# Mutating an antibody against a bacterial glutamate uptake regulatory protein

A phenylalanine flanked by a lysine and an aspartate marks this site on the bacterial glutamate uptake regulatory protein. It belongs to a helix that, with nearby strands and loops, faces an antibody Fv.

Target sequence: MRKNGVILRQVALVDPKAVGLGETFFVAVRTSKHDDDWLTAFTEAVIAIPEILEVHRLTGDIDYLLKVQVGATAKFDRIYKNLISRISLYNVTSSLSMETIKSTTALKV

Starting antibody: VH: QVQLVQSGAEVKKPGASVKLSCKASGYTFTDARYHWVRQAPGQSLEWLGWILVPIEAVQYSQKFQDRVTITRDTSARTSYMELSSLRSGDTAVYFCARRDLSDDEYALEYWGKGTLVTVSS VL: DIQMTQSPDSLAVSLGERATINCKSSQSLYYSDDNKNYLAWYQQKPGQPPKVLIYWGSNRFSGVPDRFSASGSGTDFTLTISSLQAADVAVYYCHQELKGPYTFGQGTKVEIK

Structure prediction before any mutation:
């Protein structure tokens, strides 16, 4: 299973609040610039920031959705600053997750 | 220096909405986080939410999340706070406060003078 | 929610004497990522907005007189006015700035005895 690529990796699931990382931000990015240079810089920037747990390229009016996990508002500010130092962001909005109703990586296979 | 100029006092009836403004003087409106905080007569300060102006990120107090909306208009250098479904317990002075993201001092450095909102039948 | 409790609720101190205000949080305000305590102290006079005195638990904000000092870490914090002046008559609030909701203590009124 693992050796043939059906199982990617094994990880422990951790309650973010229990380890002091209770602030989840979902960041929606809209961009009119889709050139290869921008995309390469964006990809490198998000990969380099460990607090960005997920990045999804979407269809529709939002181009990218980021999930950012932190323990303090000040850390979100520093991540924002780090991100804009690496790439130009134009139309960005974000929402704090007030409550996680369901979160699982388990697939019904 | 940044000055925060808030809109004038409001008198509202229960069930109405109010939209308050907080205008920053000078060119430093962006690169900041604005907090909205209220104070009922004789009471402590109560945080309502914040907005991170460059990317319009918001966080609301869970107590108010169904009734509060915080926005910004970058060209007007103004943050807005709207509170809906007003009740008598919403009578308070509403402050805006600014934190500079580039400042080494992690504080709410600048406060508006506050806007009195009175909710009465 | 992180609850903030101040003591005392009010304090009467003679001019030139020391005033001490305590603040306790229901959760630690220490963030190990940057080794900071996210606790601030604010002064508020009647009819005025709050004014910051202290950030990160113990750092005096620019322009704040030397008679104001603060200490503490984790859950226990103290604001001290070493020699009370007439201009220091106000209500003082501790405020946690670690994560939302960004709660304030109930306030401590400082008066001249």
């Amino acid at each position: 299973m693992r050796k043939n690529g059906v199982i990617l990796r094994q990880v422990a699931l951790v309650d973010p609040k229990a380890v002091g990382l209770g602030e989840t931000f979902f960041v929606a990015v809209r961009t009119s610039k889709h050139d290869d240079d921008w995309l390469t810089a964006f990809t490198e920037a998000v990969i380099a920031i460990p607090e960005i747990l997920e990045v999804h390229r979407l269809t529709g009016d939002i181009d990218y959705l980021l999930k950012v996990q932190v323990g303090a508002t000040a850390k979100f500010d520093r991540i924002y600053k780090n991100l804009i130092s690496r790439i130009s962001l134009y139309n960005v909005t974000s929402s704090l997750s007030m409550e996680t109703i369901k979160s699982t990586t388990a697939l019904k296979v | 220096q940044v000055q925060l100029v808030q809109s004038g006092a409001e008198v509202k009836k229960p069930g109405a909405s109010v939209k308050l403004s907080c205008k920053a003087s000078g060119y430093t409106f962006t690169d900041a986080r604005y907090h909205w905080v209220r104070q009922a007569p004789g009471q402590s300060l109560e945080w309502l939410g914040w907005i991170l102006v460059p990317i319009e990120a918001v966080q609301y107090s869970q107590k108010f999340q169904d009734r509060v909306t915080i926005t910004r208009d970058t060209s007007a250098r103004t943050s807005y706070m709207e509170l809906s479904s007003l009740r008598s317990g919403d009578t308070a002075v509403y402050f805006c406060a600014r934190r500079d993201l580039s400042d080494d001092e992690y504080a709410l450095e600048y406060w508006g003078k506050g806007t009195l909102v009175t909710v009465s039948s | 929610d992180i609850q903030m409790t101040q003591s005392p609720d009010s304090l009467a101190v003679s001019l030139g004497e020391r005033a001490t205000i305590n603040c306790k949080s229901s959760q630690s305000l220490y963030y190990s990522d940057d080794n900071k305590n996210y606790l601030a102290w604010y002064q508020q006079k009647p009819g005025q907005p709050p004014k910051v005195l202290i950030y990160w638990g113990s750092n005096r904000f620019s322009g704040v007189p030397d008679r104001f000092s603060a200490s503490g870490s984790g859950t226990d914090f103290t604001l001290t006015i070493s020699s009370l002046q007439a201009a220091d008559v106000a209500v003082y609030y501790c405020h946690q700035e670690l994560k939302g909701p960004y709660t304030f203590g109930q306030g401590t009124k400082v008066e001249i005895k």

Every structure and outcome here comes from computer prediction, and none from an experiment. H: and L: mark the antibody's heavy and light chains, each numbered sequentially, while target residues have no prefix. Each step modifies the best design so far and is compared with it.

## Step 1: L:D34E

Q: L:D34, in CDR-L1, forms a salt bridge with R78 on the helix. What does a longer acid do?

A: Computed binding goes down sharply, and the model cannot place the antibody reliably. The charge is unchanged, so the bridge probably depends on aspartate's shorter reach.

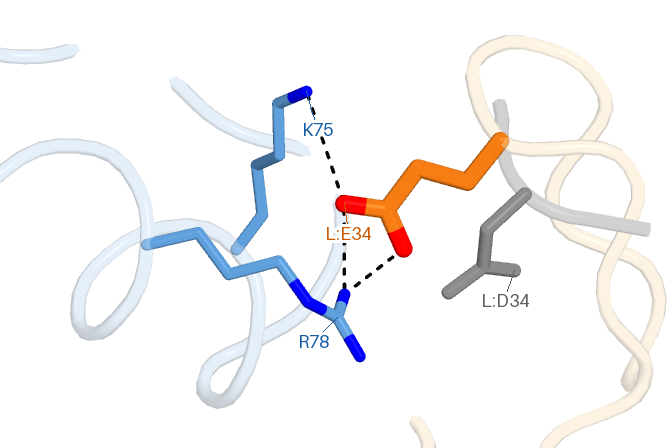
L:D34E near K75 and R78, with the old side chain gray, the new one orange and target residues blue. In every panel, a dashed line is a polar contact in that particular model; only those that persist from model to model count as bonds in the text.

## Step 2: L:D33S

Q: Neighboring L:D33 lies against K75 and pairs with both K75 and R78. Can serine stand in?

A: The predicted loss is large, again without a dependable structure. Serine cannot form salt bridges, which likely matters beside these basic residues.

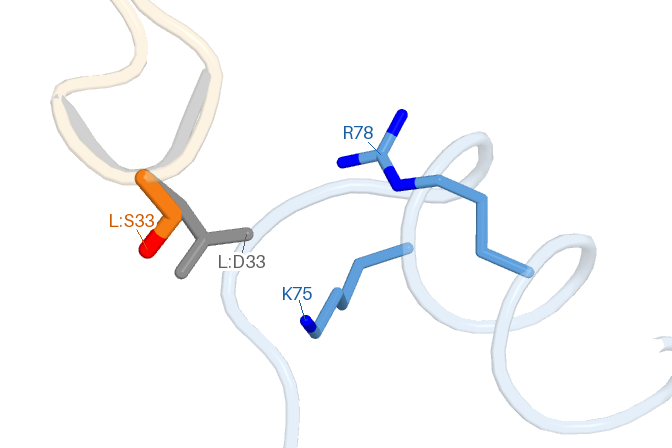
L:D33S laid onto the earlier design's pose, with K75 and R78.

## Step 3: H:R33Y + L:K99T

Q: H:R33 in CDR-H1 forms a salt bridge with D77, and L:K99 in CDR-L3 touches E23. What if both become neutral?

A: Predicted affinity is about the same, so neither mutation is kept. The tyrosine contacts T73 and D77, hydrogen-bonding to the latter, and the threonine still touches E23. H:R99 picks up a salt bridge with D77, perhaps compensating.

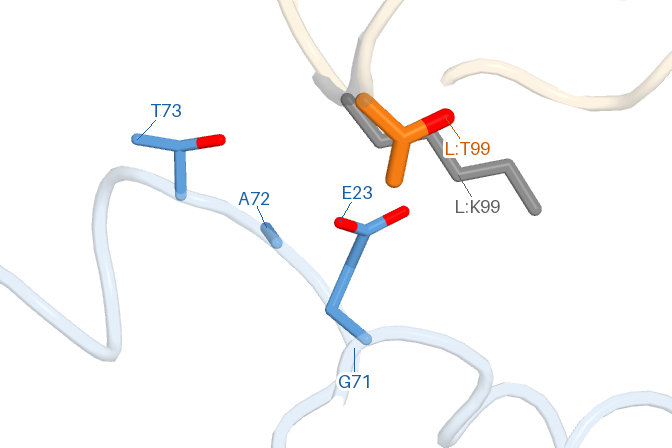
L:K99T with E23, G71, A72 and T73.

## Step 4: H:R33Y

Q: How does replacing the arginine that pairs with D77 fare alone?

A: Computed binding holds roughly level, and the starting design stays. Tyrosine again hydrogen-bonds to D77 while H:R99 supplies the salt bridge, suggesting that this position needs no charge.

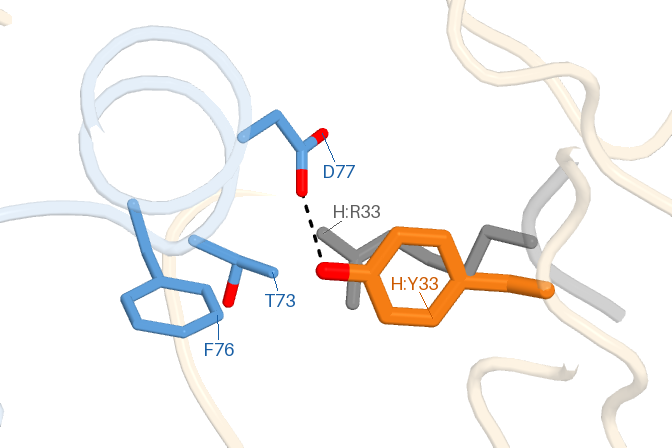
H:R33Y with T73, F76 and D77.

## Step 5: H:L52R + L:Y102K

Q: H:L52 in CDR-H2 rests on F76 and Y80, while L:Y102 in CDR-L3 touches and hydrogen-bonds to T73. What do two positive charges bring?

A: A large predicted loss, with no trustworthy model of the complex. Burying charge against these uncharged residues may be costly, though either mutation could be responsible.

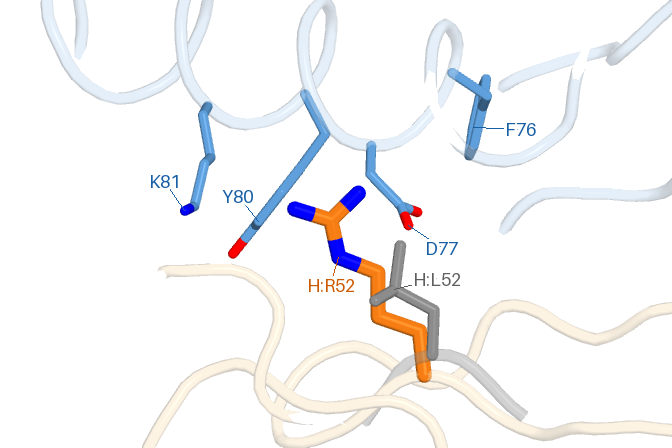
H:L52R laid onto the earlier design's pose, with F76, D77, Y80 and K81.

## Step 6: H:R33H + H:A57M

Q: H:R33 pairs with D77, and H:A57 in CDR-H2 touches only S94 on a strand. What happens with histidine and methionine?

A: Predicted affinity increases, and both mutations are carried forward. Histidine touches and hydrogen-bonds to D77, while methionine reaches F25, F76, S94 and S95. Filling the space between helix and strands plausibly helps, but the two contributions cannot be separated.

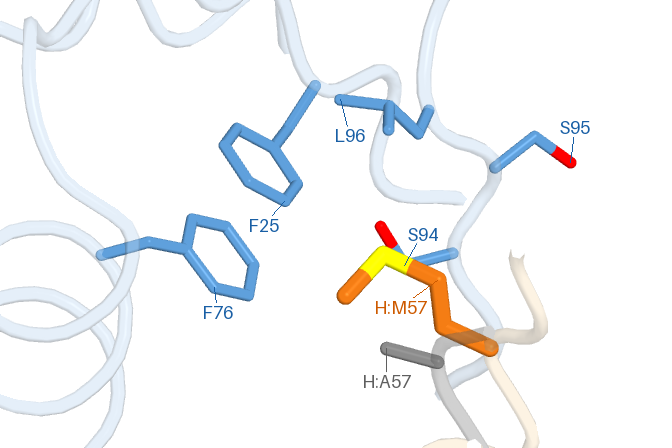
H:A57M with F25, F76, S94, S95 and L96.

## Step 7: L:Y38A

Q: L:Y38 in CDR-L1 covers A74 and now hydrogen-bonds to R78. What follows from trimming it to alanine?

A: The predicted effect is strongly negative, and the binding arrangement becomes uncertain. Alanine lacks both ring and hydroxyl, so it probably preserves neither interaction.

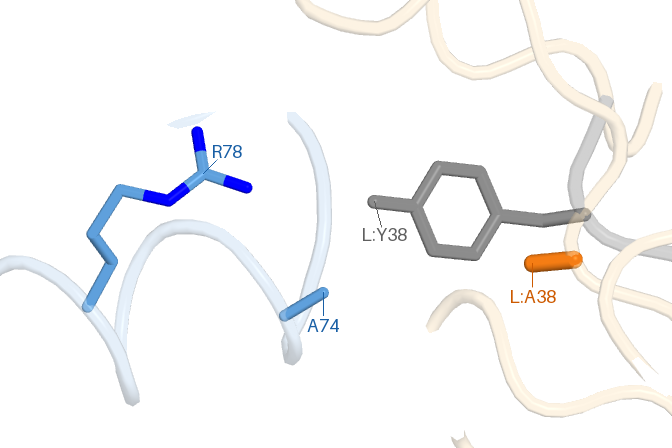
L:Y38A with A74 and R78.

## Step 8: H:P54S + L:Y102F

Q: H:P54 in CDR-H2 lies against Y80, and L:Y102 touches and hydrogen-bonds to T73. What if the first gains a hydroxyl and the second loses one?

A: Computed binding goes up, making this the best design so far. Serine only grazes Y80 and V92, and phenylalanine stays on T73 without the hydrogen bond. The contacts do not explain the gain, and neither mutation is tested alone.

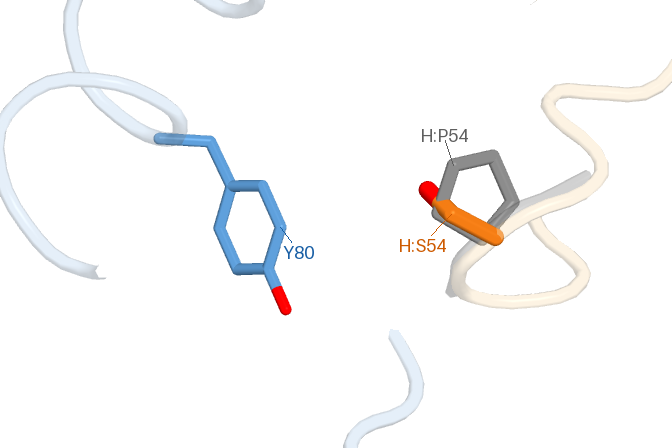
H:P54S with Y80.

## Step 9: L:Y31V

Q: L:Y31 in CDR-L1 spreads over G71, A72 and K75 and hydrogen-bonds to the G71 backbone. How does valine compare?

A: The variant is predicted to bind far more weakly, despite new salt bridges elsewhere. Valine merely brushes A72 and K75, so it is probably too short, and it cannot supply the hydrogen bond.

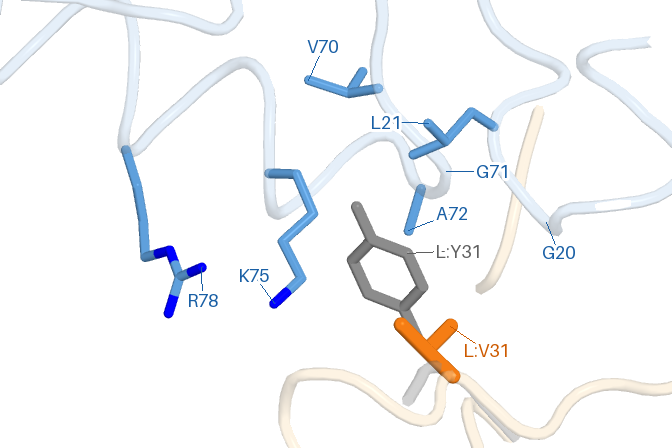
L:Y31V with G20, L21, V70, G71, A72, K75 and R78.

## Step 10: H:I55T

Q: H:I55 in CDR-H2 contacts F76, Y80, V92, T93 and S94, and its backbone hydrogen-bonds to that of S94. What does threonine change?

A: There is a predicted gain, and the mutation is kept. Threonine gives up F76 but retains the other contacts and adds a side-chain hydrogen bond to S94, while H:M57 extends to L96. A small, branched residue with a hydroxyl seems to suit this polar stretch of strand.

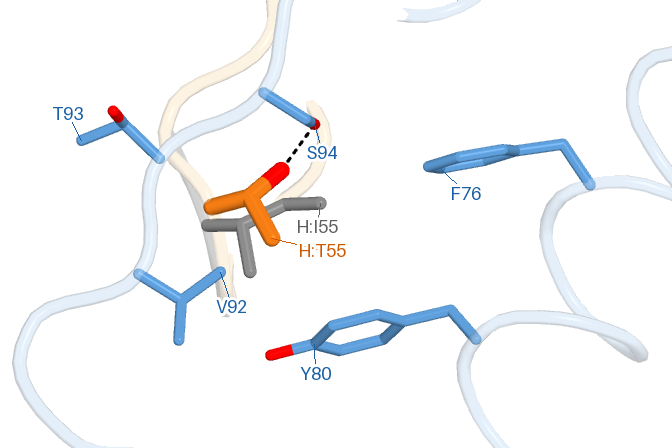
H:I55T with F76, Y80, V92, T93 and S94.

## Step 11: H:Y106F + L:D33L

Q: H:Y106 in CDR-H3 touches A74. L:D33 pairs with K75 but also sits near the like-charged E51. What if both become more hydrophobic?

A: Predicted affinity decreases steeply, and no reliable complex emerges. Losing the K75 salt bridge would fit step 2, although the tyrosine's missing hydroxyl may contribute.

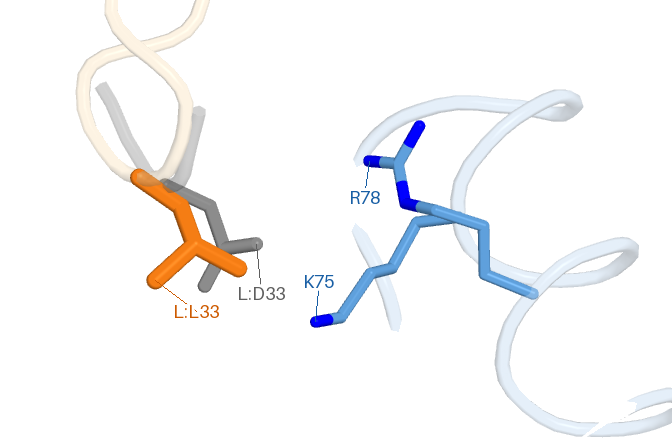
L:D33L laid onto the earlier design's pose, with K75 and R78.

## Step 12: H:M57A + L:K99V

Q: H:M57 contacts F25, F76, S94, S95 and L96, and L:K99 touches E23. What comes of shortening both?

A: Computed binding goes down a long way. Alanine retains only S94, whereas valine still meets E23. The lost methionine packing is the likelier cause, though it is not isolated.

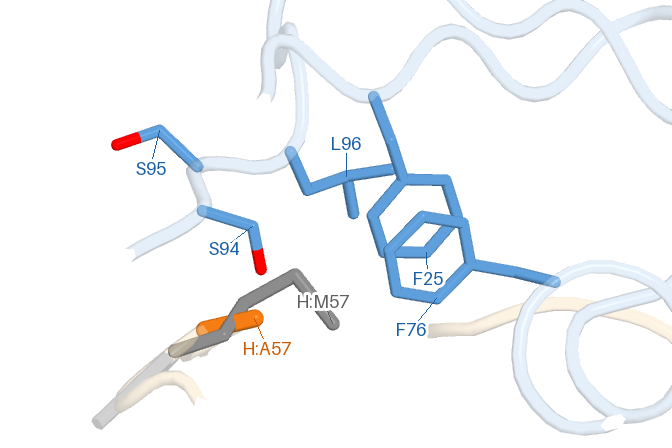
H:M57A with F25, F76, S94, S95 and L96.

## Step 13: H:M57A + L:K99L

Q: Suppose the same methionine is removed, but leucine replaces the lysine beside E23. What then?

A: The predicted loss is again large. Leucine touches G22 and E23, alanine reaches just F25 and S94, and L:D33 loses K75. Since threonine at L:99 is tolerated in step 3, suspicion falls mainly on the shared H:M57A.

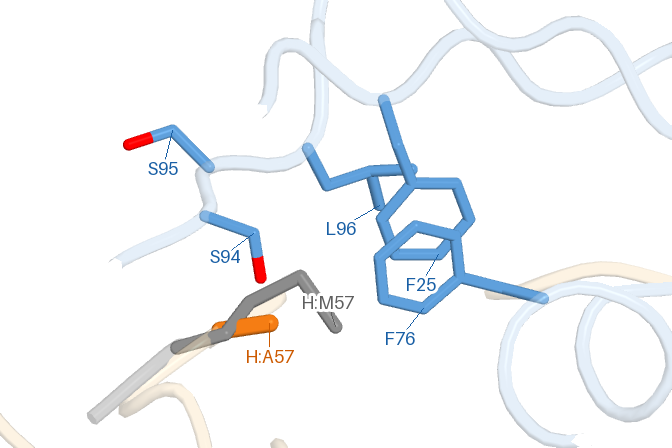
H:M57A in this variant, with F25, F76, S94, S95 and L96.

## Step 14: H:Q59W + H:L101Q

Q: H:Q59 in CDR-H2 rests on L96, and H:L101 in CDR-H3 on D77. How do a bulkier and a more polar residue fare?

A: The design is predicted to bind much more weakly, and its placement is uncertain. Tryptophan may crowd the strand, or glutamine may pack less well on the helix.

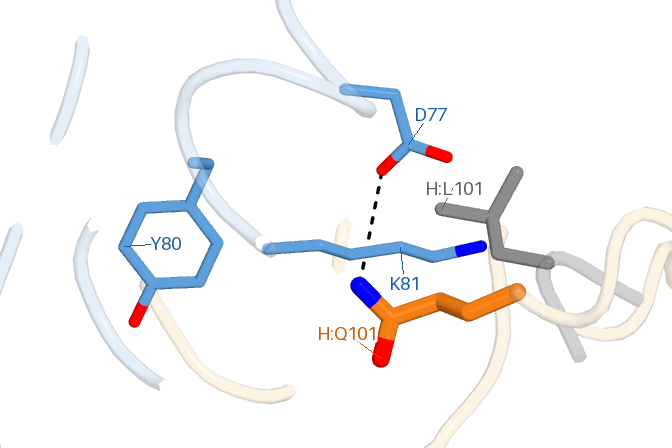
H:L101Q with D77, Y80 and K81.

## Step 15: L:D33S

Q: Unlike in step 2, L:D33 now pairs only with K75 and lies close to E51. What does serine do here?

A: The predicted effect is strongly negative. Serine hardly reaches K75, so the salt bridge apparently outweighs any repulsion from E51.

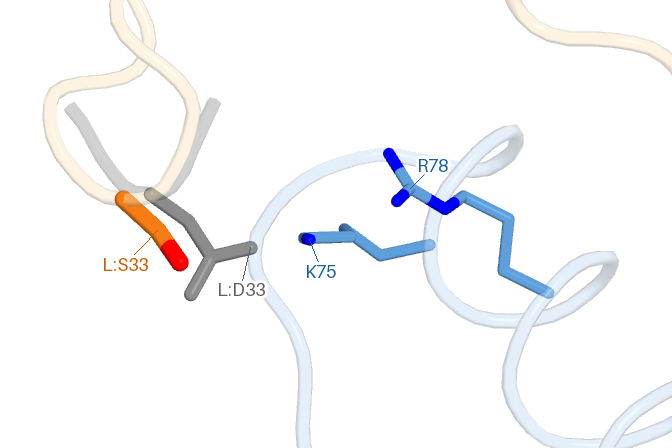
L:D33S with K75 and R78.

## Step 16: H:T55L + L:Y31W

Q: H:T55 lies along the strand and hydrogen-bonds to S94, while L:Y31 hydrogen-bonds to the G71 backbone. What do larger side chains do?

A: Predicted affinity decreases, so neither is kept. Leucine regains F76 and tryptophan still covers G71, A72 and K75, but both side-chain hydrogen bonds disappear. Extra bulk seems not to replace them, though each mutation's share is unknown.

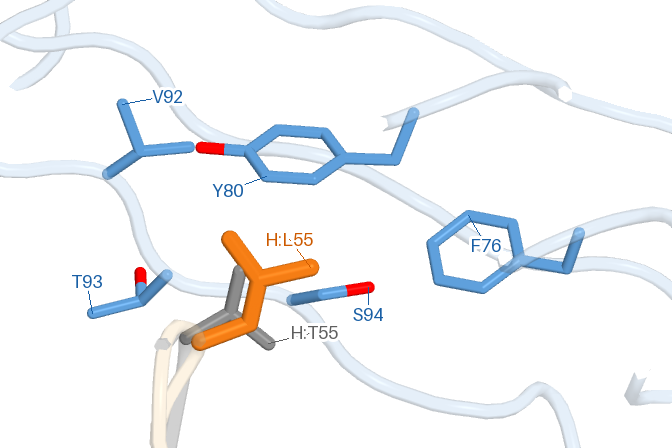
H:T55L with F76, Y80, V92, T93 and S94.

## The resulting design

The overall best, from step 10, carries H:R33H + H:P54S + H:I55T + H:A57M + L:Y102F. It has a confidently modelled interface and is predicted to bind far more tightly than the start.

Final antibody: VH: QVQLVQSGAEVKKPGASVKLSCKASGYTFTDAHYHWVRQAPGQSLEWLGWILVSTEMVQYSQKFQDRVTITRDTSARTSYMELSSLRSGDTAVYFCARRDLSDDEYALEYWGKGTLVTVSS VL: DIQMTQSPDSLAVSLGERATINCKSSQSLYYSDDNKNYLAWYQQKPGQPPKVLIYWGSNRFSGVPDRFSASGSGTDFTLTISSLQAADVAVYYCHQELKGPFTFGQGTKVEIK

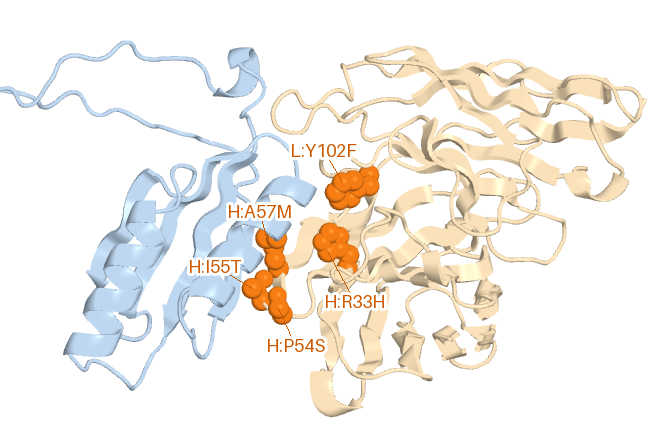
The final complex, with the target pale blue, the antibody pale orange and side chains that differ from the start as orange spheres.

## What this target wants

Facing the basic K75 and R78, the predictions favor aspartates at L:33 and L:34. Nearby, they favor tyrosine at L:31 to bond with the G71 backbone, and at L:38 to cover A74.

On the heavy chain, they favor threonine at H:55 to hydrogen-bond with S94 and, on evidence from paired mutations, a long hydrophobic methionine at H:57 against F25, F76 and the strand. H:33 accepts several hydrogen-bond donors to D77, and phenylalanine suffices at L:102 against T73.

The predictions argue against neutralizing L:D33, lengthening L:D34, or shrinking L:Y31, L:Y38 or H:M57. Less certainly, they discourage positive charges at H:52 and L:102, and added bulk at the expense of hydrogen bonds.